Substitutions in a minibinder against a DPANN four helix bundle protein

The target is a four helix bundle protein from the DPANN group.

Target sequence: MVQNFKNLRVYQDAYALARDIYKATESLKGNYRIKDQIGGSSTSICTNLAEMSSFENKNQQKQKISTCIGEANETEFWLDFYRDVGHLTEEKHKEFLNKLKPIRMSLFKLLGAIKKDRECSKMNE

Starting binder sequence: DKKDKKELEKILKEIEKFAKEMEDPLIKLYKFLLKIFQRMIQEASDDDDVEAAEKVDSKLTKYVRKILRHPVEVIDELEEIMEELKKRR

The predicted pose of the binder on its target:
């Protein structure tokens, strides 16, 4: 169960996106606080998914998935911001957004599945 | 001329430092608002709750994005100017 997070399609997609974002932003020059933000948010999707898979408690799982959704939104924020300030091309911005959208949708579906599972358990009592 | 160039570079670096210091509280504000969004999503029970959370997040992120853009653009322009000053001696 815990080792199976690497088999999750959403984990694999998030990992690949974080790697691609790192490659696209590692050459950016300047001493900006924002320079490290997108790498942090994009990789946090992966680390929170791994943490979620280690919990049996459904409330903890919901918290970690909700965090992943927030980190996906933060990643979108930085993608938009980097494009707006000219640190990311329109082409790369579109490419990364197209990869991020399915990840975000999968995270919402996973959260919904965990919530429905809890509801069914309560009804069976 | 050379002395004036040195003084200008010093002033520009001070402005750049101020712009960098503006980034931190704006990033902190955004991340605090993002935590509120995450809690609303965790507690959402239907699509109306999710839509409400998305509206709050979208409005706040547009505001922060608008304000944060200025210090970053100032830093970029100052670094271009300082690079040109190096070339011209």

All structures and binding effects described here are predicted by computation rather than measured.

The first variant carries E23Q and V72K. Binder Glu23 hydrogen-bonds to the backbone of target Arg33 and Ile34, while Val72 rests against target Ile34, Phe81 and Val85. Predicted engagement of the target wanes, and the starting design remains the parent sequence. No reliable binding pose emerges. Burying a charge among nonpolar residues may be costly, although neither substitution is isolated.

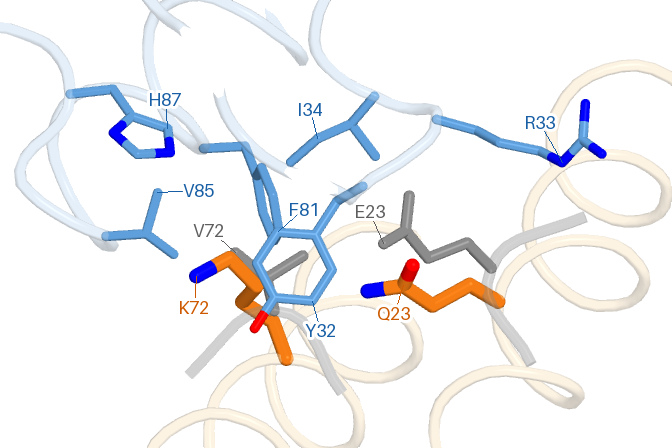
V72K and E23Q near target Arg33, Ile34, Phe81 and Val85, with old side chains gray, new ones orange and target residues blue. These views use one predicted model apiece and draw its polar contacts as dashes; a bond that most other predictions lack is treated as absent in the text.

I27F and V50F enlarge binder Ile27, which contacts target Gln37 and Trp78, and Val50, which grazes target Phe108. Predicted affinity decreases relative to the parent sequence, which is kept. The complex is poorly defined, perhaps because one or both rings lack room.

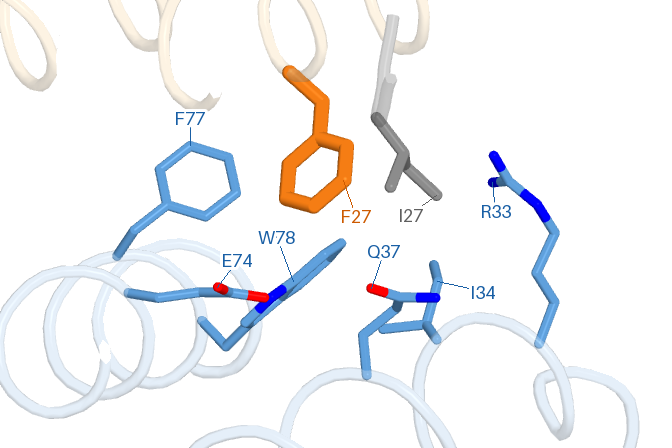
I27F beside target Ile34, Gln37 and Trp78.

R65N and D76I alter the binder's second helix. Arg65 lies against target Phe77 and forms salt bridges with target Asp80 and Asp84, while Asp76 hydrogen-bonds to target His87. Their predicted effect is to weaken binding, and both are dropped. Lost contacts could contribute, but without a dependable pose the cause is unresolved.

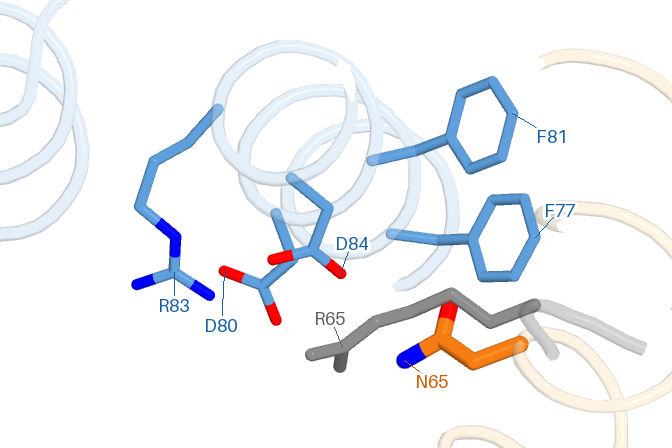
R65N, overlaid on the parent pose, with target Phe77, Asp80 and Asp84.

The binder is next altered by E54A and L68K. Glu54 pairs with target Arg104, and Leu68 nestles among target Phe77, Trp78 and Phe81. The modelled grip is greatly loosened, and the parent sequence stands. The binder cannot be placed reliably. Lysine probably suits the aromatic patch poorly, and the lost salt bridge may also matter.

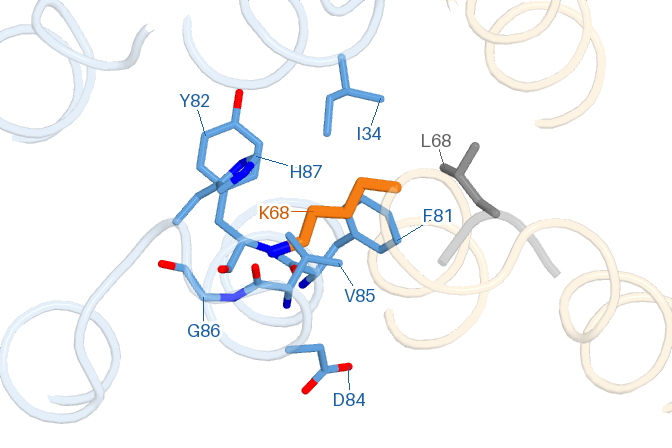
L68K, overlaid on the parent pose, with target Ile34, Phe81 and Val85.

Q38E and Q42L fall in the binder's first helix. Gln38 contacts target Ser66, Thr67 and Gly70, while Gln42 contacts target Gln63 and makes a backbone hydrogen bond to target Ser66. Predicted engagement intensifies, and both substitutions enter the parent sequence. Glu38 retains target Thr67 and Gly70. Leu42 lies against target Lys62, and its backbone now bonds to target Lys115. Leucine may suit the hydrocarbon stretch of the lysine side chain, although the gain belongs to the pair.

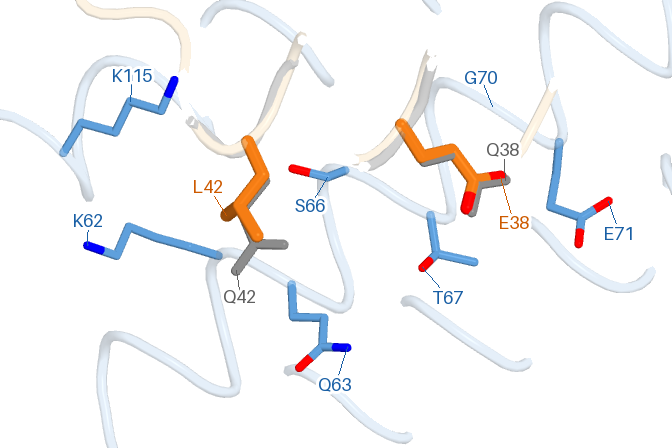
Q42L and Q38E with target Lys62, Thr67, Gly70 and Lys115.

R65L and E73Y replace binder Arg65, which bridges to target Asp80 and Asp84, and Glu73, which skims target Asp84 and Val85. Predicted affinity roughly matches that of the parent sequence, and neither is adopted. Leu65 preserves packing with target Phe77, Asp80 and Phe81, and Tyr73 hydrogen-bonds to the backbone of target Asp84. The salt bridges thus appear replaceable, though new contacts, including one between binder Glu23 and target Arg33, may compensate.

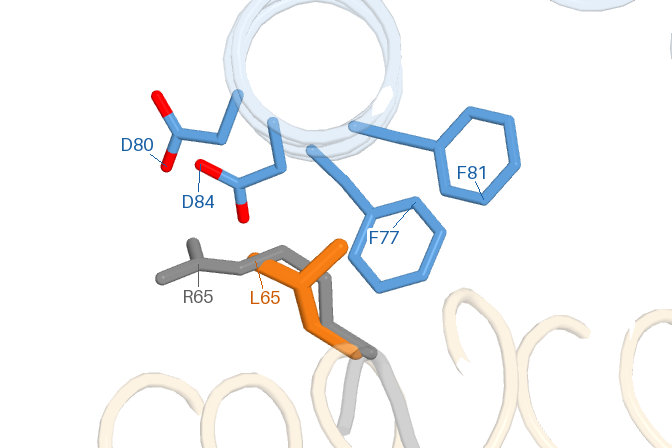
R65L beside target Phe77, Asp80, Phe81 and Asp84.

K31L and D76T follow. Binder Lys31 hydrogen-bonds to target Gln37 and pairs with target Glu74, whereas Asp76 only brushes target His87 in this parent. The computed effect is to weaken binding sharply, and the variant is set aside. No credible pose is found. Leucine can make neither of the lysine's polar interactions, a plausible but unisolated cause.

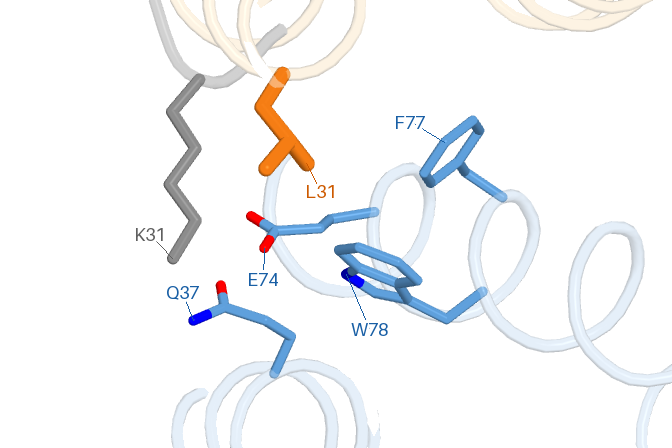
K31L with target Gln37, Glu74 and Trp78.

F37T and D57Y alter binder Phe37, which covers target Ile69, Gly70 and Asn73, and Asp57, which hydrogen-bonds to that asparagine. The predicted grip is much looser, and the parent sequence is retained. The binding geometry is uncertain. Glycine leaves a shallow hollow on the target helix, which threonine may fill less well than a ring.

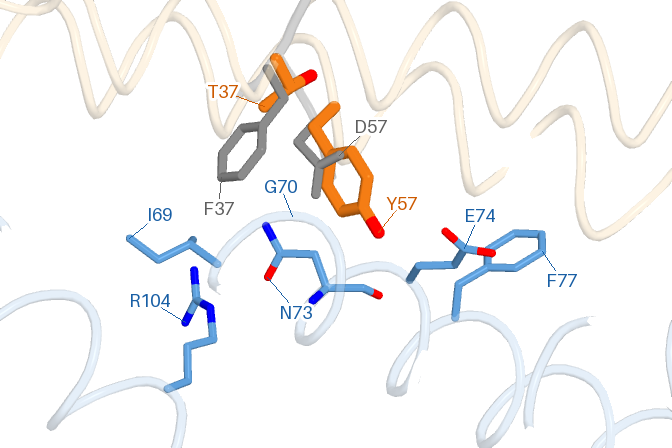
F37T and D57Y around target Ile69, Gly70 and Asn73.

K31E and F37E make acids of binder Lys31, the partner of target Gln37 and Glu74, and Phe37, which lies over target Ile69 and Gly70. Predicted engagement wanes steeply, and neither is kept. Although no trustworthy pose results, repulsion from target Glu74 and burial of a charge are both reasonable explanations.

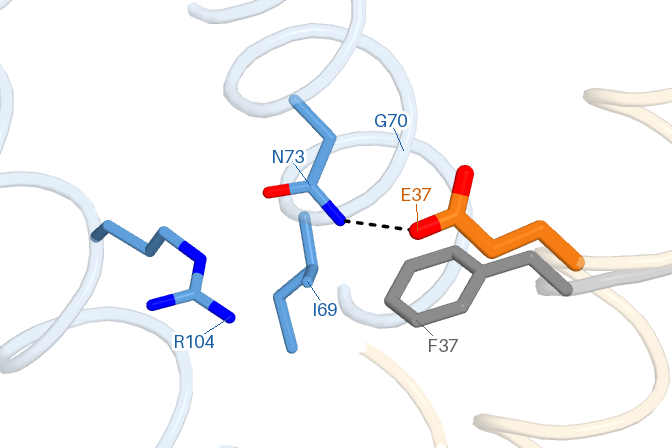
F37E near target Ile69, Gly70, Asn73 and Arg104.

D57Y is next combined with E73R. Binder Asp57 hydrogen-bonds to target Asn73, and Glu73 lightly touches target Asp84 and Val85. Predicted affinity increases greatly, and this variant becomes the parent sequence. Tyr57 lies against target Asn73 and hydrogen-bonds to its backbone. Arg73 has no persistent contact, and binder Arg65 loses its bridge to target Asp80. Tyrosine may help by combining packing with a polar bond, while arginine may complement the acidic target surface nearby. The earlier loss with F37T and D57Y now points toward F37T.

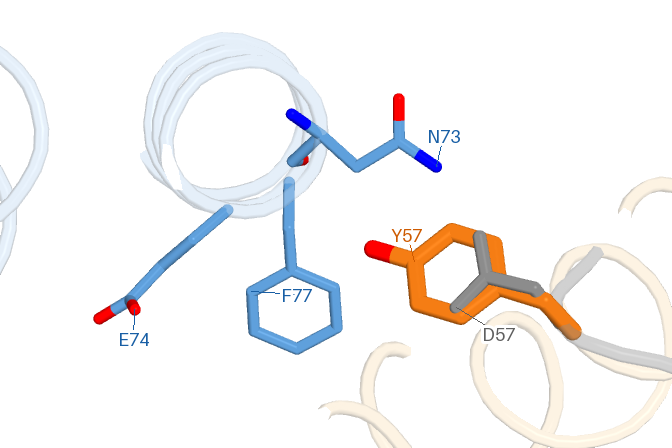
D57Y with target Asn73, Glu74 and Phe77.

I41L and E84K change binder Ile41, which contacts target Phe108 and bonds through its backbone to target Lys115, and Glu84, which has no lasting target contact. Their effect is to leave predicted binding about as it is, so neither advances. Leu41 additionally reaches target Ile69 and Leu111, while Lys84 remains uninvolved. The wider packing brings no evident benefit.

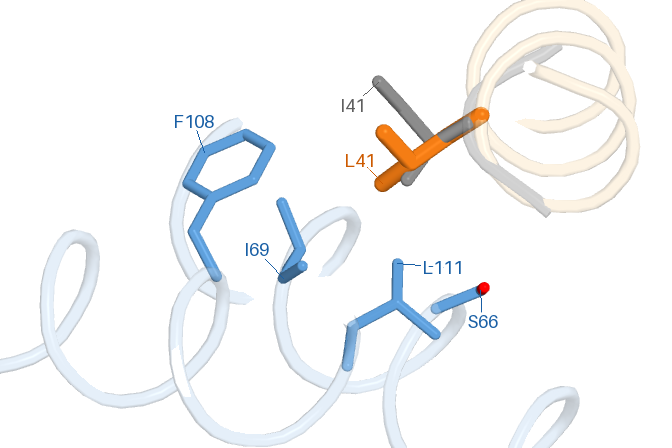
I41L among target Ile69, Phe108 and Leu111.

I41L is then paired with E54Q, altering the binder residues that meet target Phe108 and Arg104, respectively. The modelled grip stays much as it was, and the parent sequence is unchanged. Leu41 again packs more broadly, and Gln54 trades the salt bridge for a hydrogen bond to target Asn73. That bridge seems either dispensable or offset by the new contacts.

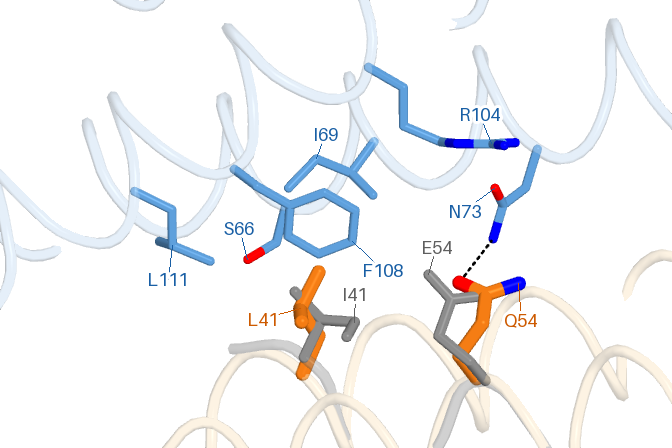
I41L and E54Q with target Ile69, Asn73, Arg104 and Phe108.

E43K and R69K replace binder Glu43, which grazes target Lys115, and Arg69, which leans on target Phe81. Predicted engagement persists essentially unchanged, and neither is carried forward. Each lysine repeats its predecessor's contact, suggesting that position 43 is peripheral and that either basic side chain serves at 69.

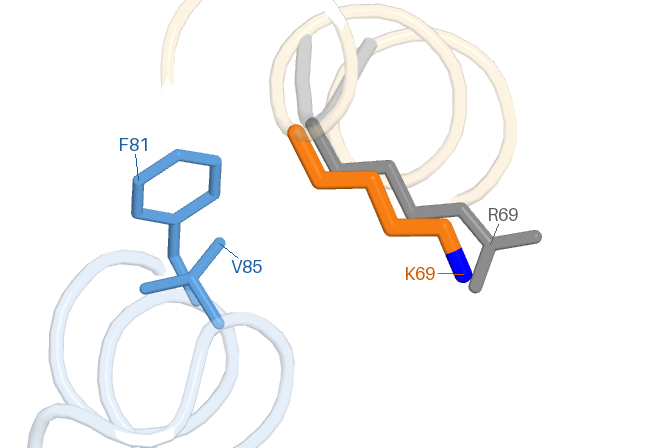
R69K beside target Phe81 and Val85.

I41Y and D76H place rings at binder Ile41, which adjoins target Phe108, and Asp76, which hydrogen-bonds to target His87. Predicted affinity falls far below that of the parent sequence, and both are discarded. No convincing pose is obtained. Since leucine is tolerated at 41, tyrosine may be too bulky or polar there, though the histidine could also be responsible.

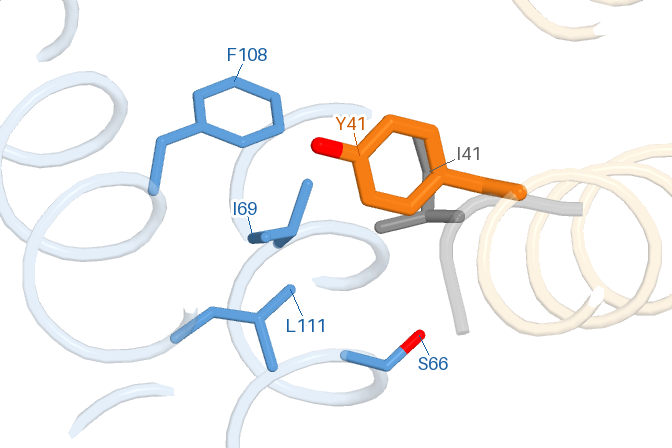
I41Y among target Ser66, Ile69, Phe108 and Leu111.

A44I and R69A affect binder Ala44, a loop residue whose backbone bonds to target Lys115, and Arg69, against target Phe81. They leave computed binding approximately as it is, and the parent sequence is kept. Ile44 preserves the backbone bond, Ala69 scarcely reaches target Phe81 and Val85, and binder Phe37 loses its packing while other first-helix contacts form. A long side chain at 69 appears unnecessary.

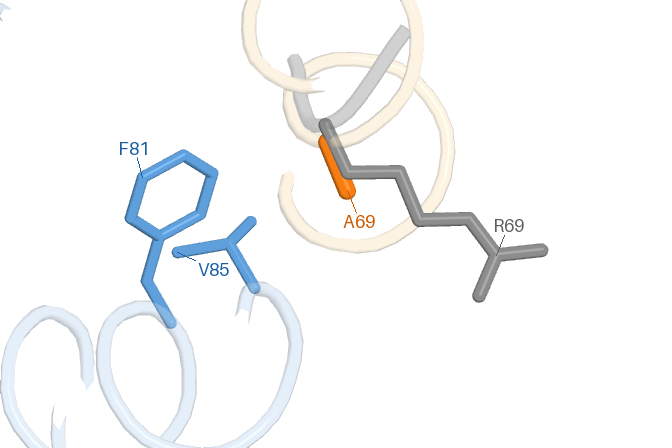
R69A beside target Phe81 and Val85.

The binder is altered by Y57F and D76Q. Tyr57 rests on target Asn73 and hydrogen-bonds to its backbone, while Asp76 bonds to target His87. The predicted grip loosens, and neither substitution is retained. Phe57 keeps the packing but loses the hydrogen bond, Gln76 bonds instead to the backbone of target Val85, and binder Phe37 again loses its contacts. The tyrosine hydroxyl may therefore matter, although its contribution is not isolated.

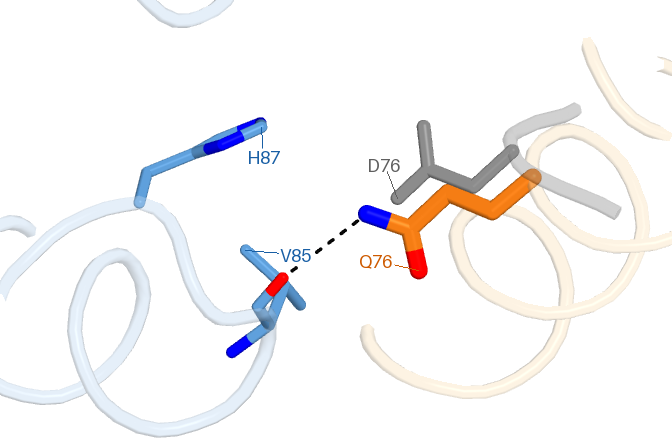
D76Q with target Val85 and His87.

R69V and D76L replace binder Arg69, which touches target Phe81, and Asp76, the hydrogen-bond partner of target His87. Predicted engagement intensifies, and both join the parent sequence. Val69 meets target Phe81, Asp84 and Val85, and Leu76 lies against target Tyr32 and His87. Binder Lys20 and Glu23 also gain packing along the target loop from Asn31 to Arg33. Together the substitutions probably extend the nonpolar patch around binder Val72. The earlier loss with the similarly nonpolar D76I may reflect its different branching or the accompanying R65N.

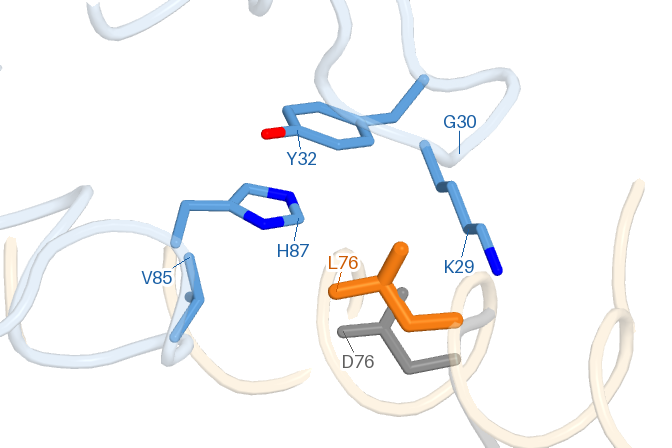
D76L with target Tyr32, Val85 and His87.

This variant is the best overall. It combines Q38E, Q42L, D57Y, R69V, E73R and D76L, and its predicted binding is far stronger than that of the starting design.

Final binder sequence: DKKDKKELEKILKEIEKFAKEMEDPLIKLYKFLLKIFERMILEASDDDDVEAAEKVYSKLTKYVRKILVHPVRVILELEEIMEELKKRR

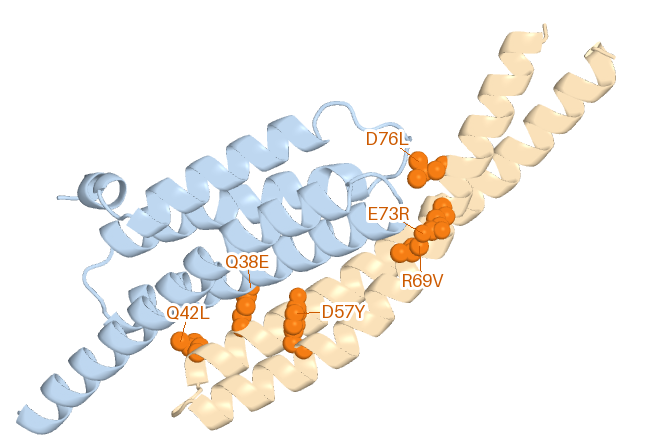
The final complex, with the target pale blue, the binder pale orange and side chains that differ from the start as orange spheres.

The predictions favor a binder that lays two helices over the target's nonpolar and aromatic surface, although every preference is inferred from paired substitutions. Binder positions 68 and 72 appear to need aliphatic side chains against target Ile34, Trp78, Phe81 and Val85, a patch extended by valine at 69 and leucine at 76. Phenylalanine is favored at binder position 37 over target Gly70, tyrosine at 57 against target Asn73 (together with arginine at binder position 73), and isoleucine or leucine at 41 beside target Phe108. Binder Glu38 and Leu42 are favored as a pair.

Among polar contacts, the predictions favor keeping binder Lys31 opposite target Glu74, and binder Glu23 against the backbone of target Arg33 and Ile34. The salt bridges from binder positions 54 and 65 seem replaceable when other contacts remain, and positions 43, 44 and 84 appear tolerant. The predictions discourage charges at binder positions 37, 68 and 72, aromatic rings at 27, 41 and 50, shortened polar side chains at 37 and 65, and loss of the positive charge at 31.